The starting design was a nanobody modelled against the small subunit of nitrite reductase (NAD(P)H), with all three CDRs and part of its framework in contact. All structures and binding outcomes here were computed by a model, not measured.

Target sequence: MDSKTKIKVSSIDSLTPLIGKKVVIEDKEIGLFLTEDGQIHAIQNRCPHKDGPLSEGTVSGDYVYCPLHDQKIDMNTGLVQSPDTGCVEVYQAVIHDGDVYICL

Starting nanobody: QVQLVESGGGLVQAGDSLRLSCAASGRTDSLYFMGWFRQAPGKERERVASIFLRPGYTDYADSVKGRFTISRDNAKRTLYLQMNTLKPEDTAVYYCAARDFDMKKYWGQGTQVTVSS

Co-folded model of the target and the binder:
């Protein structure tokens, strides 16, 4: 496929800063996050170590902390931060006219 | 297509107050976020205060909580930062920022605030 499909998943007005929102698209579980500086992140919602739901985790800046074991994940890169290891998939989120789309 | 212009900076003494203004022009009805950021020499730019325009949710960095207040006058398209009980560590260039519903981010040129002890 030469281009990715944009799928509408939310509106900006339904997101609460620092509170993740779980969306399910084509059997993918994705966490949406609005940061305190207005950035939107979309990442794989399942933490790689114990499958914790990242949408229920604490958000600080561009990081989310897994609710099960406090693993710190950089939402820009998808990388779990030292001393832990692993990664989650990062999705491109696009906002158009107040609606949030994820590119798959 | 949004322009932001800060004003109100200056040289003050510790304990003083200042009020910063950010005049927004252009297509401001498409904004969902505005905020104040600051950058001290040799340091990274940091968030000071945020306002999400729907429904008006505000948030503050811990270092300014209780001393600074962000507000907006929708009729005048102006964002304010009231800075009370200023400290030398508040010395920085202060920037107004906004985000529109297409995720574009807009920055002002900055206004210098210098707090002497």
């Amino acid at each position: 496929m030469d281009s990715k499909t944009k799928i509408k998943v939310s509106s900006i007005d339904s997101l609460t800063p620092l509170i993740g929102k779980k969306v399910v698209i084509e059997d993918k579980e994705i966490g949406l996050f609005l940061t305190e500086d207005g950035q939107i992140h979309a990442i794989q919602n399942r933490c790689p170590h114990k499958d914790g739901p990242l949408s229920e985790g604490t958000v600080s800046g561009d990081y989310v902390y897994c609710p099960l074991h406090d693993q710190k994940i950089d939402m820009n890169t998808g990388l779990v931060q030292s001393p832990d290891t692993g990664c989650v998939e990062v999705y491109q989120a696009v906002i158009h006219d107040g609606d949030v789309y994820i590119c798959l | 297509q949004v322009q932001l212009v800060e004003s109100g900076g200056g040289l003050v003494q510790a304990g003083d107050s200042l009020r910063l203004s950010c005049a927004a022009s252009g297509r401001t009805d498409s904004l969902y976020f505005m905020g104040w950021f600051r950058q001290a020499p040799g340091k990274e730019r940091e968030r000071v205060a945020s306002i999400f325009l729907r429904p008006g949710y505000t948030d503050y960095a811990d270092s300014v909580k209780g001393r600074f207040t962000i507000s907006r006058d929708n009729a005048k398209r102006t964002l304010y930062l009231q800075m009370n009980t200023l400290k030398p560590e508040d010395t920085a260039v202060y920037y107004c920022a906004a985000r529109d519903f297409d995720m574009k981010k807009y920055w002002g040129q900055g206004t210098q605030v210098t707090v002497s002890s």

Numbering runs sequentially along each chain, without an antibody scheme. The binder's Tyr32, Phe33, Arg47, Ser50, Phe52 and Arg99 gathered around the target's acidic Glu36–Asp37–Gly38 stretch. CDR2 also reached the target's Asp13 and Pro17, while CDR3 lay against its Ile12, Ile95, Asp97 and Gly98.

The first step changed the binder's Tyr57 to Phe, at a CDR2 position resting on target Pro17. Computed binding held level, and the replacement was set aside. Phe kept the proline contact, suggesting that the ring needed no hydroxyl for it.

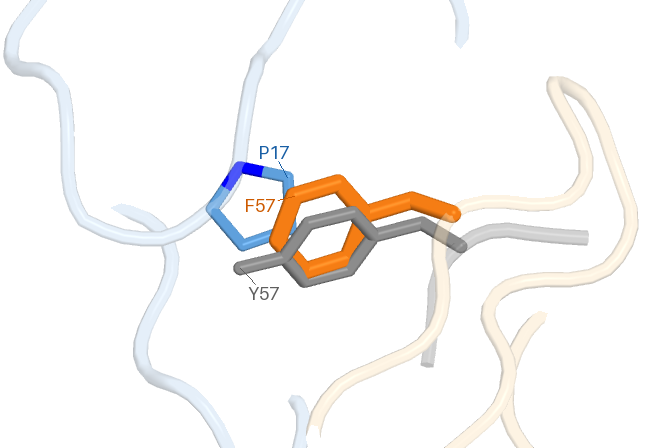
Tyr57 to Phe beside target Pro17, with the old side chain gray, the new one orange and the target blue. Throughout, dashed lines are the polar contacts of just the one model drawn; the text follows the consensus of the predictions, so the two can differ.

Next came Pro55 to Arg in CDR2 and Phe101 to Tyr in CDR3. Pro55 had no lasting partner, while Phe101 touched target Ile12, Asp97 and Gly98. The pair ranked about the same and was not kept. Arg55 hydrogen-bonded to the target backbone at Asp13 and Leu15, and Tyr101 traded Ile12 for Ile95, to no evident benefit.

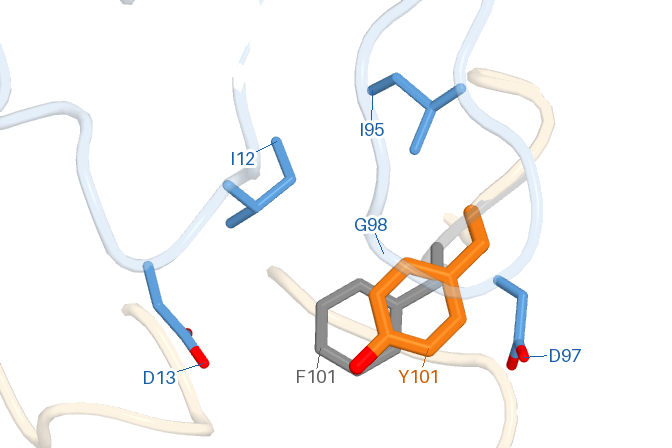
Phe101 to Tyr among target Ile12, Asp13, Ile95, Asp97 and Gly98.

Phe101 to Tyr was then tried alone, from the same starting contacts. Predicted binding was essentially unchanged, so the starting design stayed. Here Tyr101 lay against target Ile95 and His96, and gains and losses elsewhere may have cancelled out.

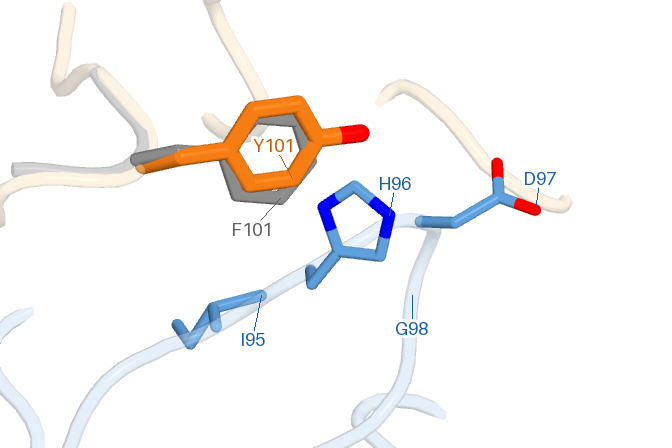
Phe101 to Tyr near target Ile95 to Gly98, with the old binder laid onto the new pose.

The following step combined Tyr57 to Phe, over target Pro17, with Phe101 to Tyr, beside target Ile12, Asp97 and Gly98. This ranked better and became the working design. Phe57 stayed on Pro17, while Tyr101 touched Ile12, hydrogen-bonded to Asp13 and made a backbone hydrogen bond with Gly98. Those bonds plausibly helped, but the contacts did not explain why the replacements paid off only together.

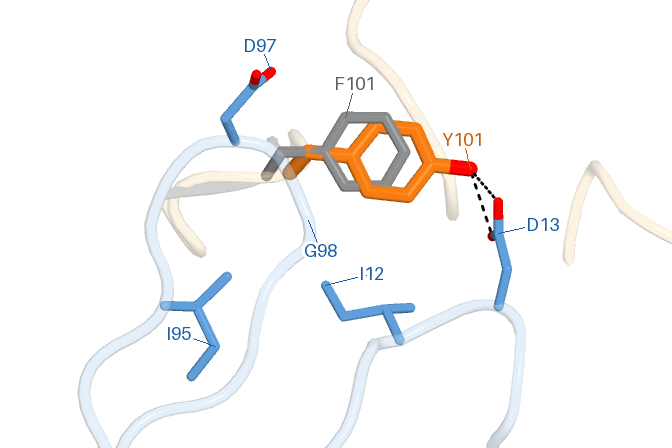
Phe101 to Tyr with target Ile12, Asp13, Ile95, Asp97 and Gly98.

Phe33 to Trp in CDR1 was paired with Pro55 to Asn. Phe33 had rested on target Asp37 and Gly38, and Pro55 still lacked a steady contact. Computed binding went up sharply, and both were carried forward. Trp33 kept those contacts and added a hydrogen bond to the target's Glu36 backbone, while binder Arg47 and Arg99 gained salt bridges to Glu36 and Asp37, respectively. Asn55 only grazed target Pro17. Tryptophan's ring NH, a donor that phenylalanine lacks, offered a possible explanation, though neither replacement was tested alone.

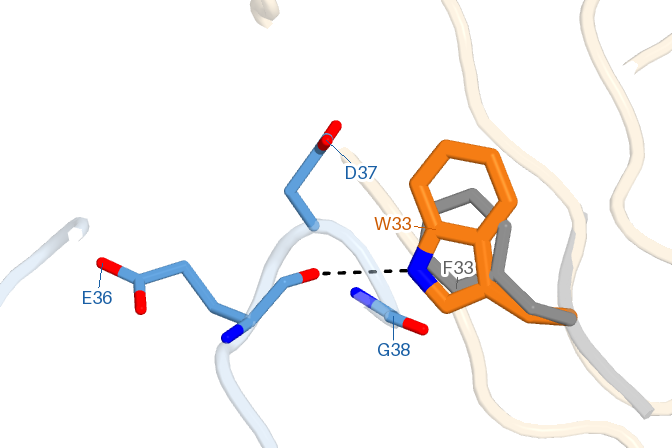
Phe33 to Trp against target Glu36, Asp37 and Gly38.

Another step changed Phe52 to Met in CDR2 and Asp102 to Tyr in CDR3. Phe52 had covered target Pro17, Leu34 and Gly38, and Asp102 had hydrogen-bonded to the Asp97 backbone. The variant ranked far worse and was dropped. In a shifted pose, Met52 touched target Ile12 and Leu34, Tyr102 met Val94, and binder Trp33 and Ser50 lost their bonds to the Glu36 backbone. Either replacement could have unseated the nanobody.

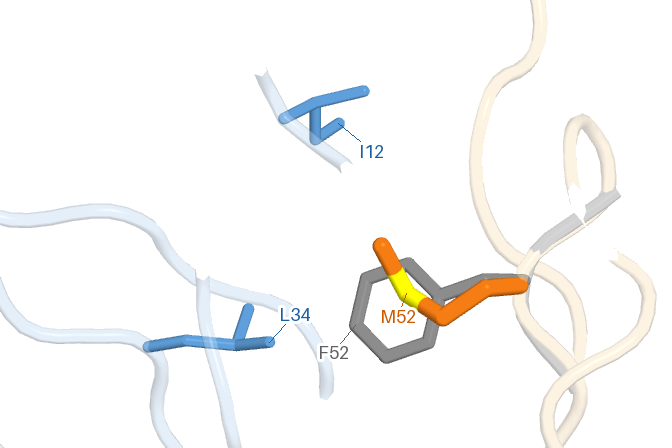
Phe52 to Met near target Ile12 and Leu34, with the old binder laid onto the new pose.

Arg54 to Phe altered a CDR2 residue that formed a salt bridge with target Asp13. The ranking hardly moved, and Arg54 stayed. The ring lay against target Ile12 and Asp13, so nonpolar contact may have made up for the lost charge pair.

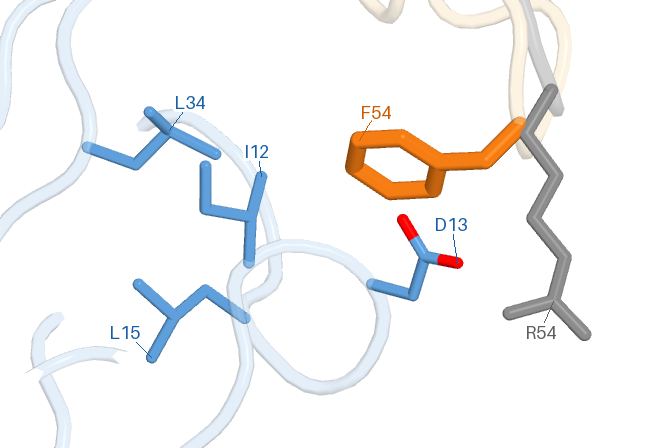
Arg54 to Phe beside target Ile12, Asp13, Leu15 and Leu34.

Tyr32 to Glu in CDR1 came with Asp102 to Leu. Tyr32 had touched target Ile12 and bonded to the Gly38 backbone, as Asp102 had to that of Asp97. Predicted to bind far more weakly, the pair was discarded. The binder moved, leaving Glu32 on target Ile95 and Leu102 brushing Gln92 and Val94, and the bonds to the Glu36 backbone broke again. A carboxylate probably suited this acidic surface poorly, although losing Asp102 may also have mattered.

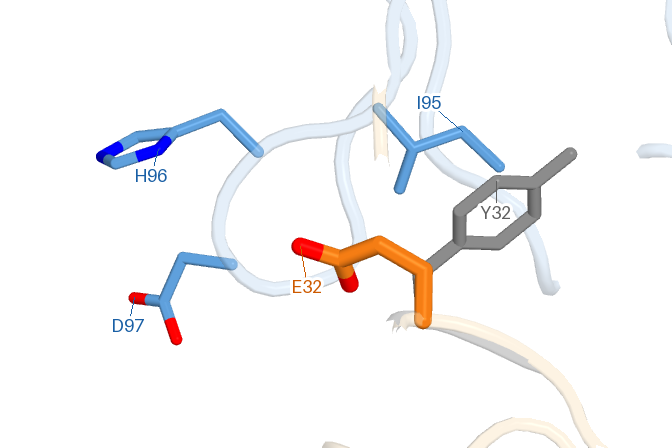
Tyr32 to Glu near target Ile95, His96 and Asp97, with the old binder laid onto the new pose.

Within CDR3, Tyr101 to Asn was combined with Met103 to Leu. Tyr101 had engaged target Ile12, Asp13 and Gly98, and Met103 had touched Gln39 and Ile95. Computed binding went down steeply, and neither was kept. The pose changed, with Asn101 bonding backbone to backbone with target Ile95 and Leu103 meeting Ile40, Ala93 and Ile95. Asparagine may have been too small to fill tyrosine's place, but leucine's share could not be separated.

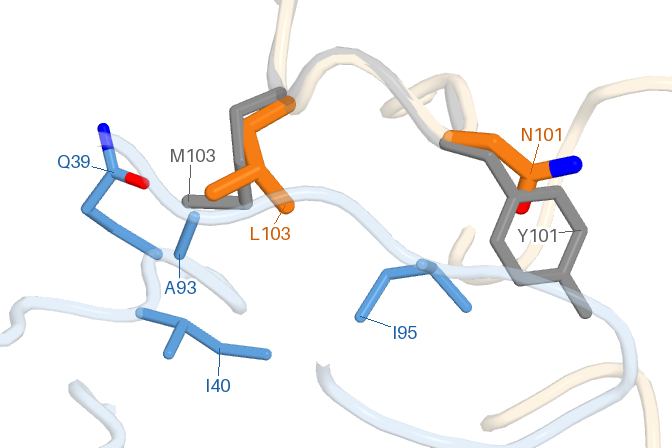
Tyr101 to Asn and Met103 to Leu near target Gln39, Ile40, Ala93 and Ile95, with the old binder laid onto the new pose.

Arg99 to Ile replaced a CDR3 residue that formed a salt bridge with target Asp37, touched Gly38, and hydrogen-bonded to Gln39 and the Asp37 backbone. By the model, the variant was about as likely to bind, and Arg99 remained. Ile99 kept only the Gly38 contact, but binder Arg47 switched its salt bridge from Glu36 to Asp37, perhaps compensating.

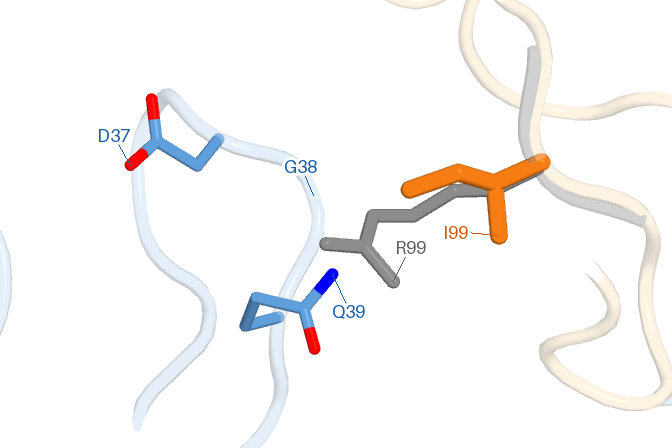
Arg99 to Ile beside target Asp37, Gly38 and Gln39.

Arg99 to Asn and Asp102 to Gly then altered that same arginine along with the partner of the target's Asp97 backbone. The result ranked far worse and was rejected. The model could not place this binder reliably, so there were no new contacts to interpret. Glycine's flexibility may have loosened CDR3 just as its polar anchors were removed.

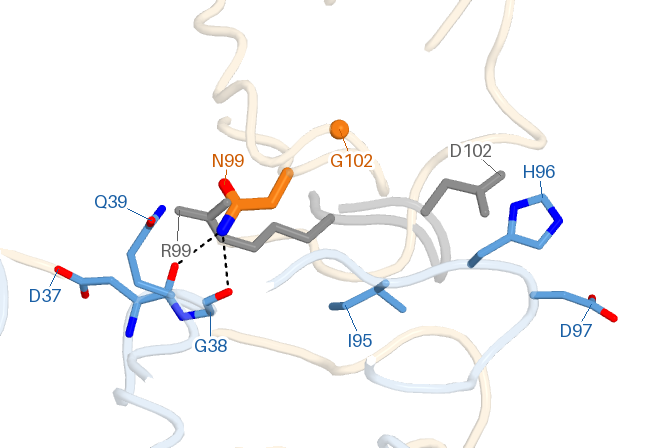
Arg99 to Asn and Asp102 to Gly, with target Asp37 to Gln39 and Ile95 to Asp97.

Met103 to Gly removed the CDR3 side chain lying on target Gln39 and Ile95. This variant was predicted to bind more tightly and became the working design. Gly103 scarcely reached Ile95, and binder Arg47 lost its salt bridge to Glu36, so the contacts did not explain the gain. Less bulk or a freer backbone may have let the loop settle.

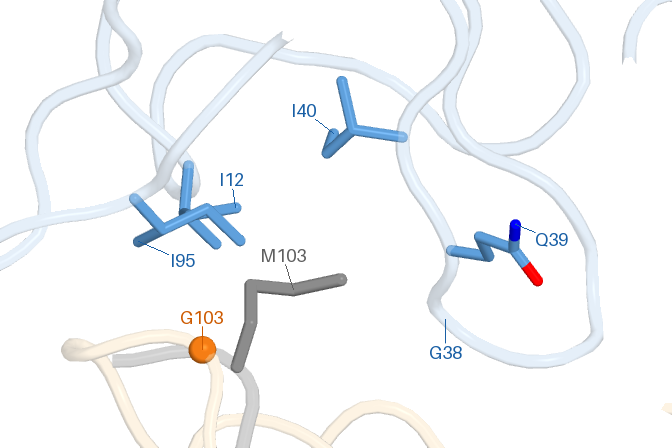
Met103 to Gly among target Ile12, Gly38, Gln39, Ile40 and Ile95.

On that background came Arg99 to Lys and Asp102 to Gly. The old residues had contacted target Asp37 to Gln39 and the Asp97 backbone, respectively. Computed binding went down, and the pair was left behind. Lys99 kept the Asp37 backbone bond and Gly38 contact but made no salt bridge, while Gly102 merely skimmed Ile95 and Asp97. Either lost polar link could have been responsible.

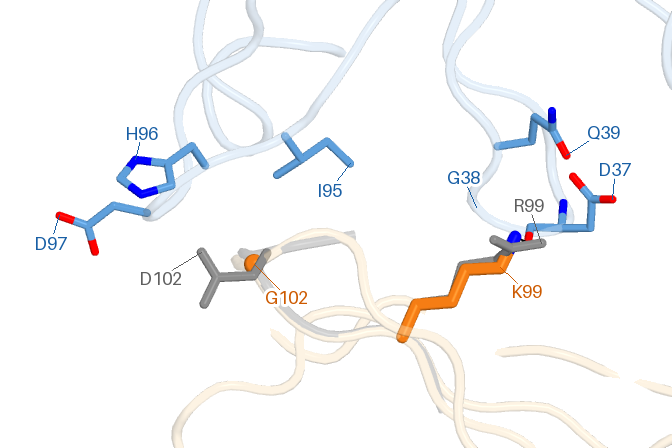
Arg99 to Lys and Asp102 to Gly, with target Asp37 to Gln39 and Ile95 to Asp97.

In CDR2, Ser50 to Arg was tried with Asp59 to Tyr. Ser50 had bonded to the backbone of target Glu36, and Asp59 had sat against that residue despite their like charges. The variant was far less likely to bind, by the model, and was not retained. No dependable pose emerged. The added bulk may have outweighed any benefit from better-matched charges.

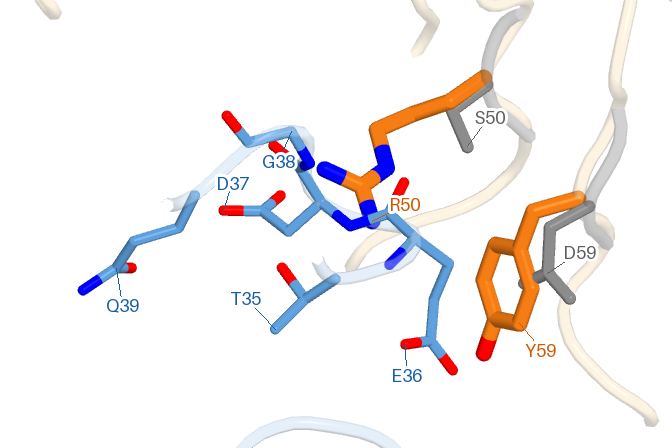
Ser50 to Arg and Asp59 to Tyr near target Thr35 to Gln39, with the variant laid onto the earlier pose.

Tyr32 to Phe was paired with Ser50 to Lys. The old residues had hydrogen-bonded to the target backbone at Gly38 and Glu36, respectively, with Tyr32 also touching Ile12. This ranked far worse, leaving the working design unchanged. Again the pose was uncertain. A long side chain at position 50 may not have fitted, though the missing tyrosine hydroxyl could also have contributed.

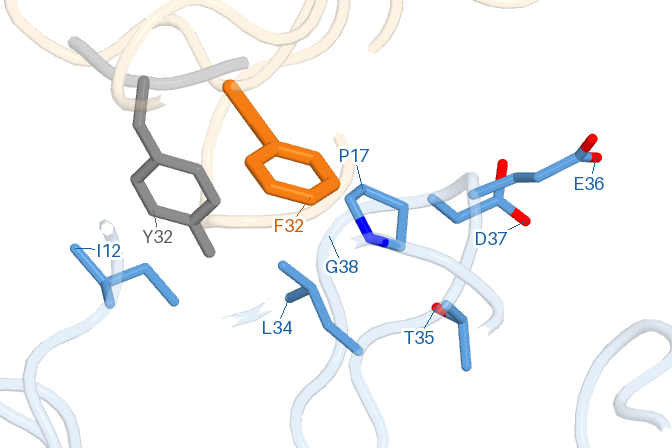
Tyr32 to Phe with target Ile12, Pro17 and Leu34 to Gly38.

Arg99 to Tyr put a ring where arginine had bonded to target Asp37 and touched Gly38 and Gln39. It was predicted to bind more weakly and was not adopted. Tyr99 kept Gly38 and Gln39 but lost Asp37. Isoleucine had shed the same bonds without penalty in an earlier background, so the difference may have lain in tyrosine's bulk or the absence of a substitute salt bridge from binder Arg47.

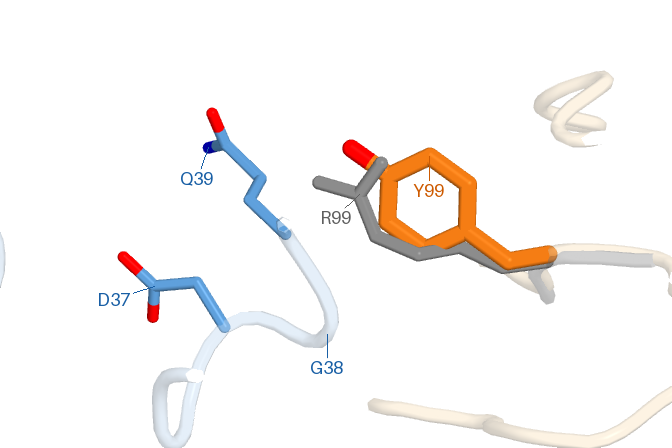
Arg99 to Tyr beside target Asp37, Gly38 and Gln39.

The best design overall carried Phe33 to Trp, Pro55 to Asn, Tyr57 to Phe, Phe101 to Tyr and Met103 to Gly. It ranked far better than the start, with a confidently predicted interface.

Final nanobody: QVQLVESGGGLVQAGDSLRLSCAASGRTDSLYWMGWFRQAPGKERERVASIFLRNGFTDYADSVKGRFTISRDNAKRTLYLQMNTLKPEDTAVYYCAARDYDGKKYWGQGTQVTVSS

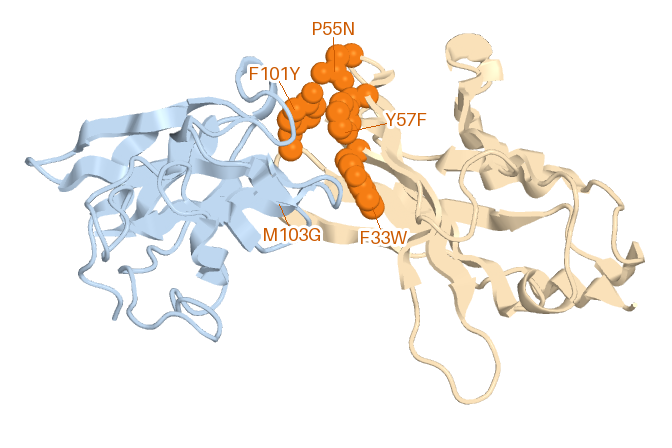
The whole final complex, with the target pale blue, the binder pale orange and the changed side chains as orange spheres.

The predictions favored a binder that hydrogen-bonded to the backbone of the target's Glu36 to Gly38, using Tyr32, Trp33, a small Ser50 and Arg99, with Arg99 and Lys105 offering positive charge to target Asp37. Aromatic rings at binder positions 52 and 57 covered target Pro17. In CDR3, the preferred arrangement had Tyr101 reaching target Asp13 (a gain only alongside Phe57), Asp102 holding the Asp97 backbone, and glycine at 103. Position 54 tolerated Phe, and 99 tolerated Ile where tested. The predictions argued against Tyr at 99 and, on the evidence of paired replacements only, against long basic residues at 50, losing the rings at 32, 52 or 101, and giving up Asp102.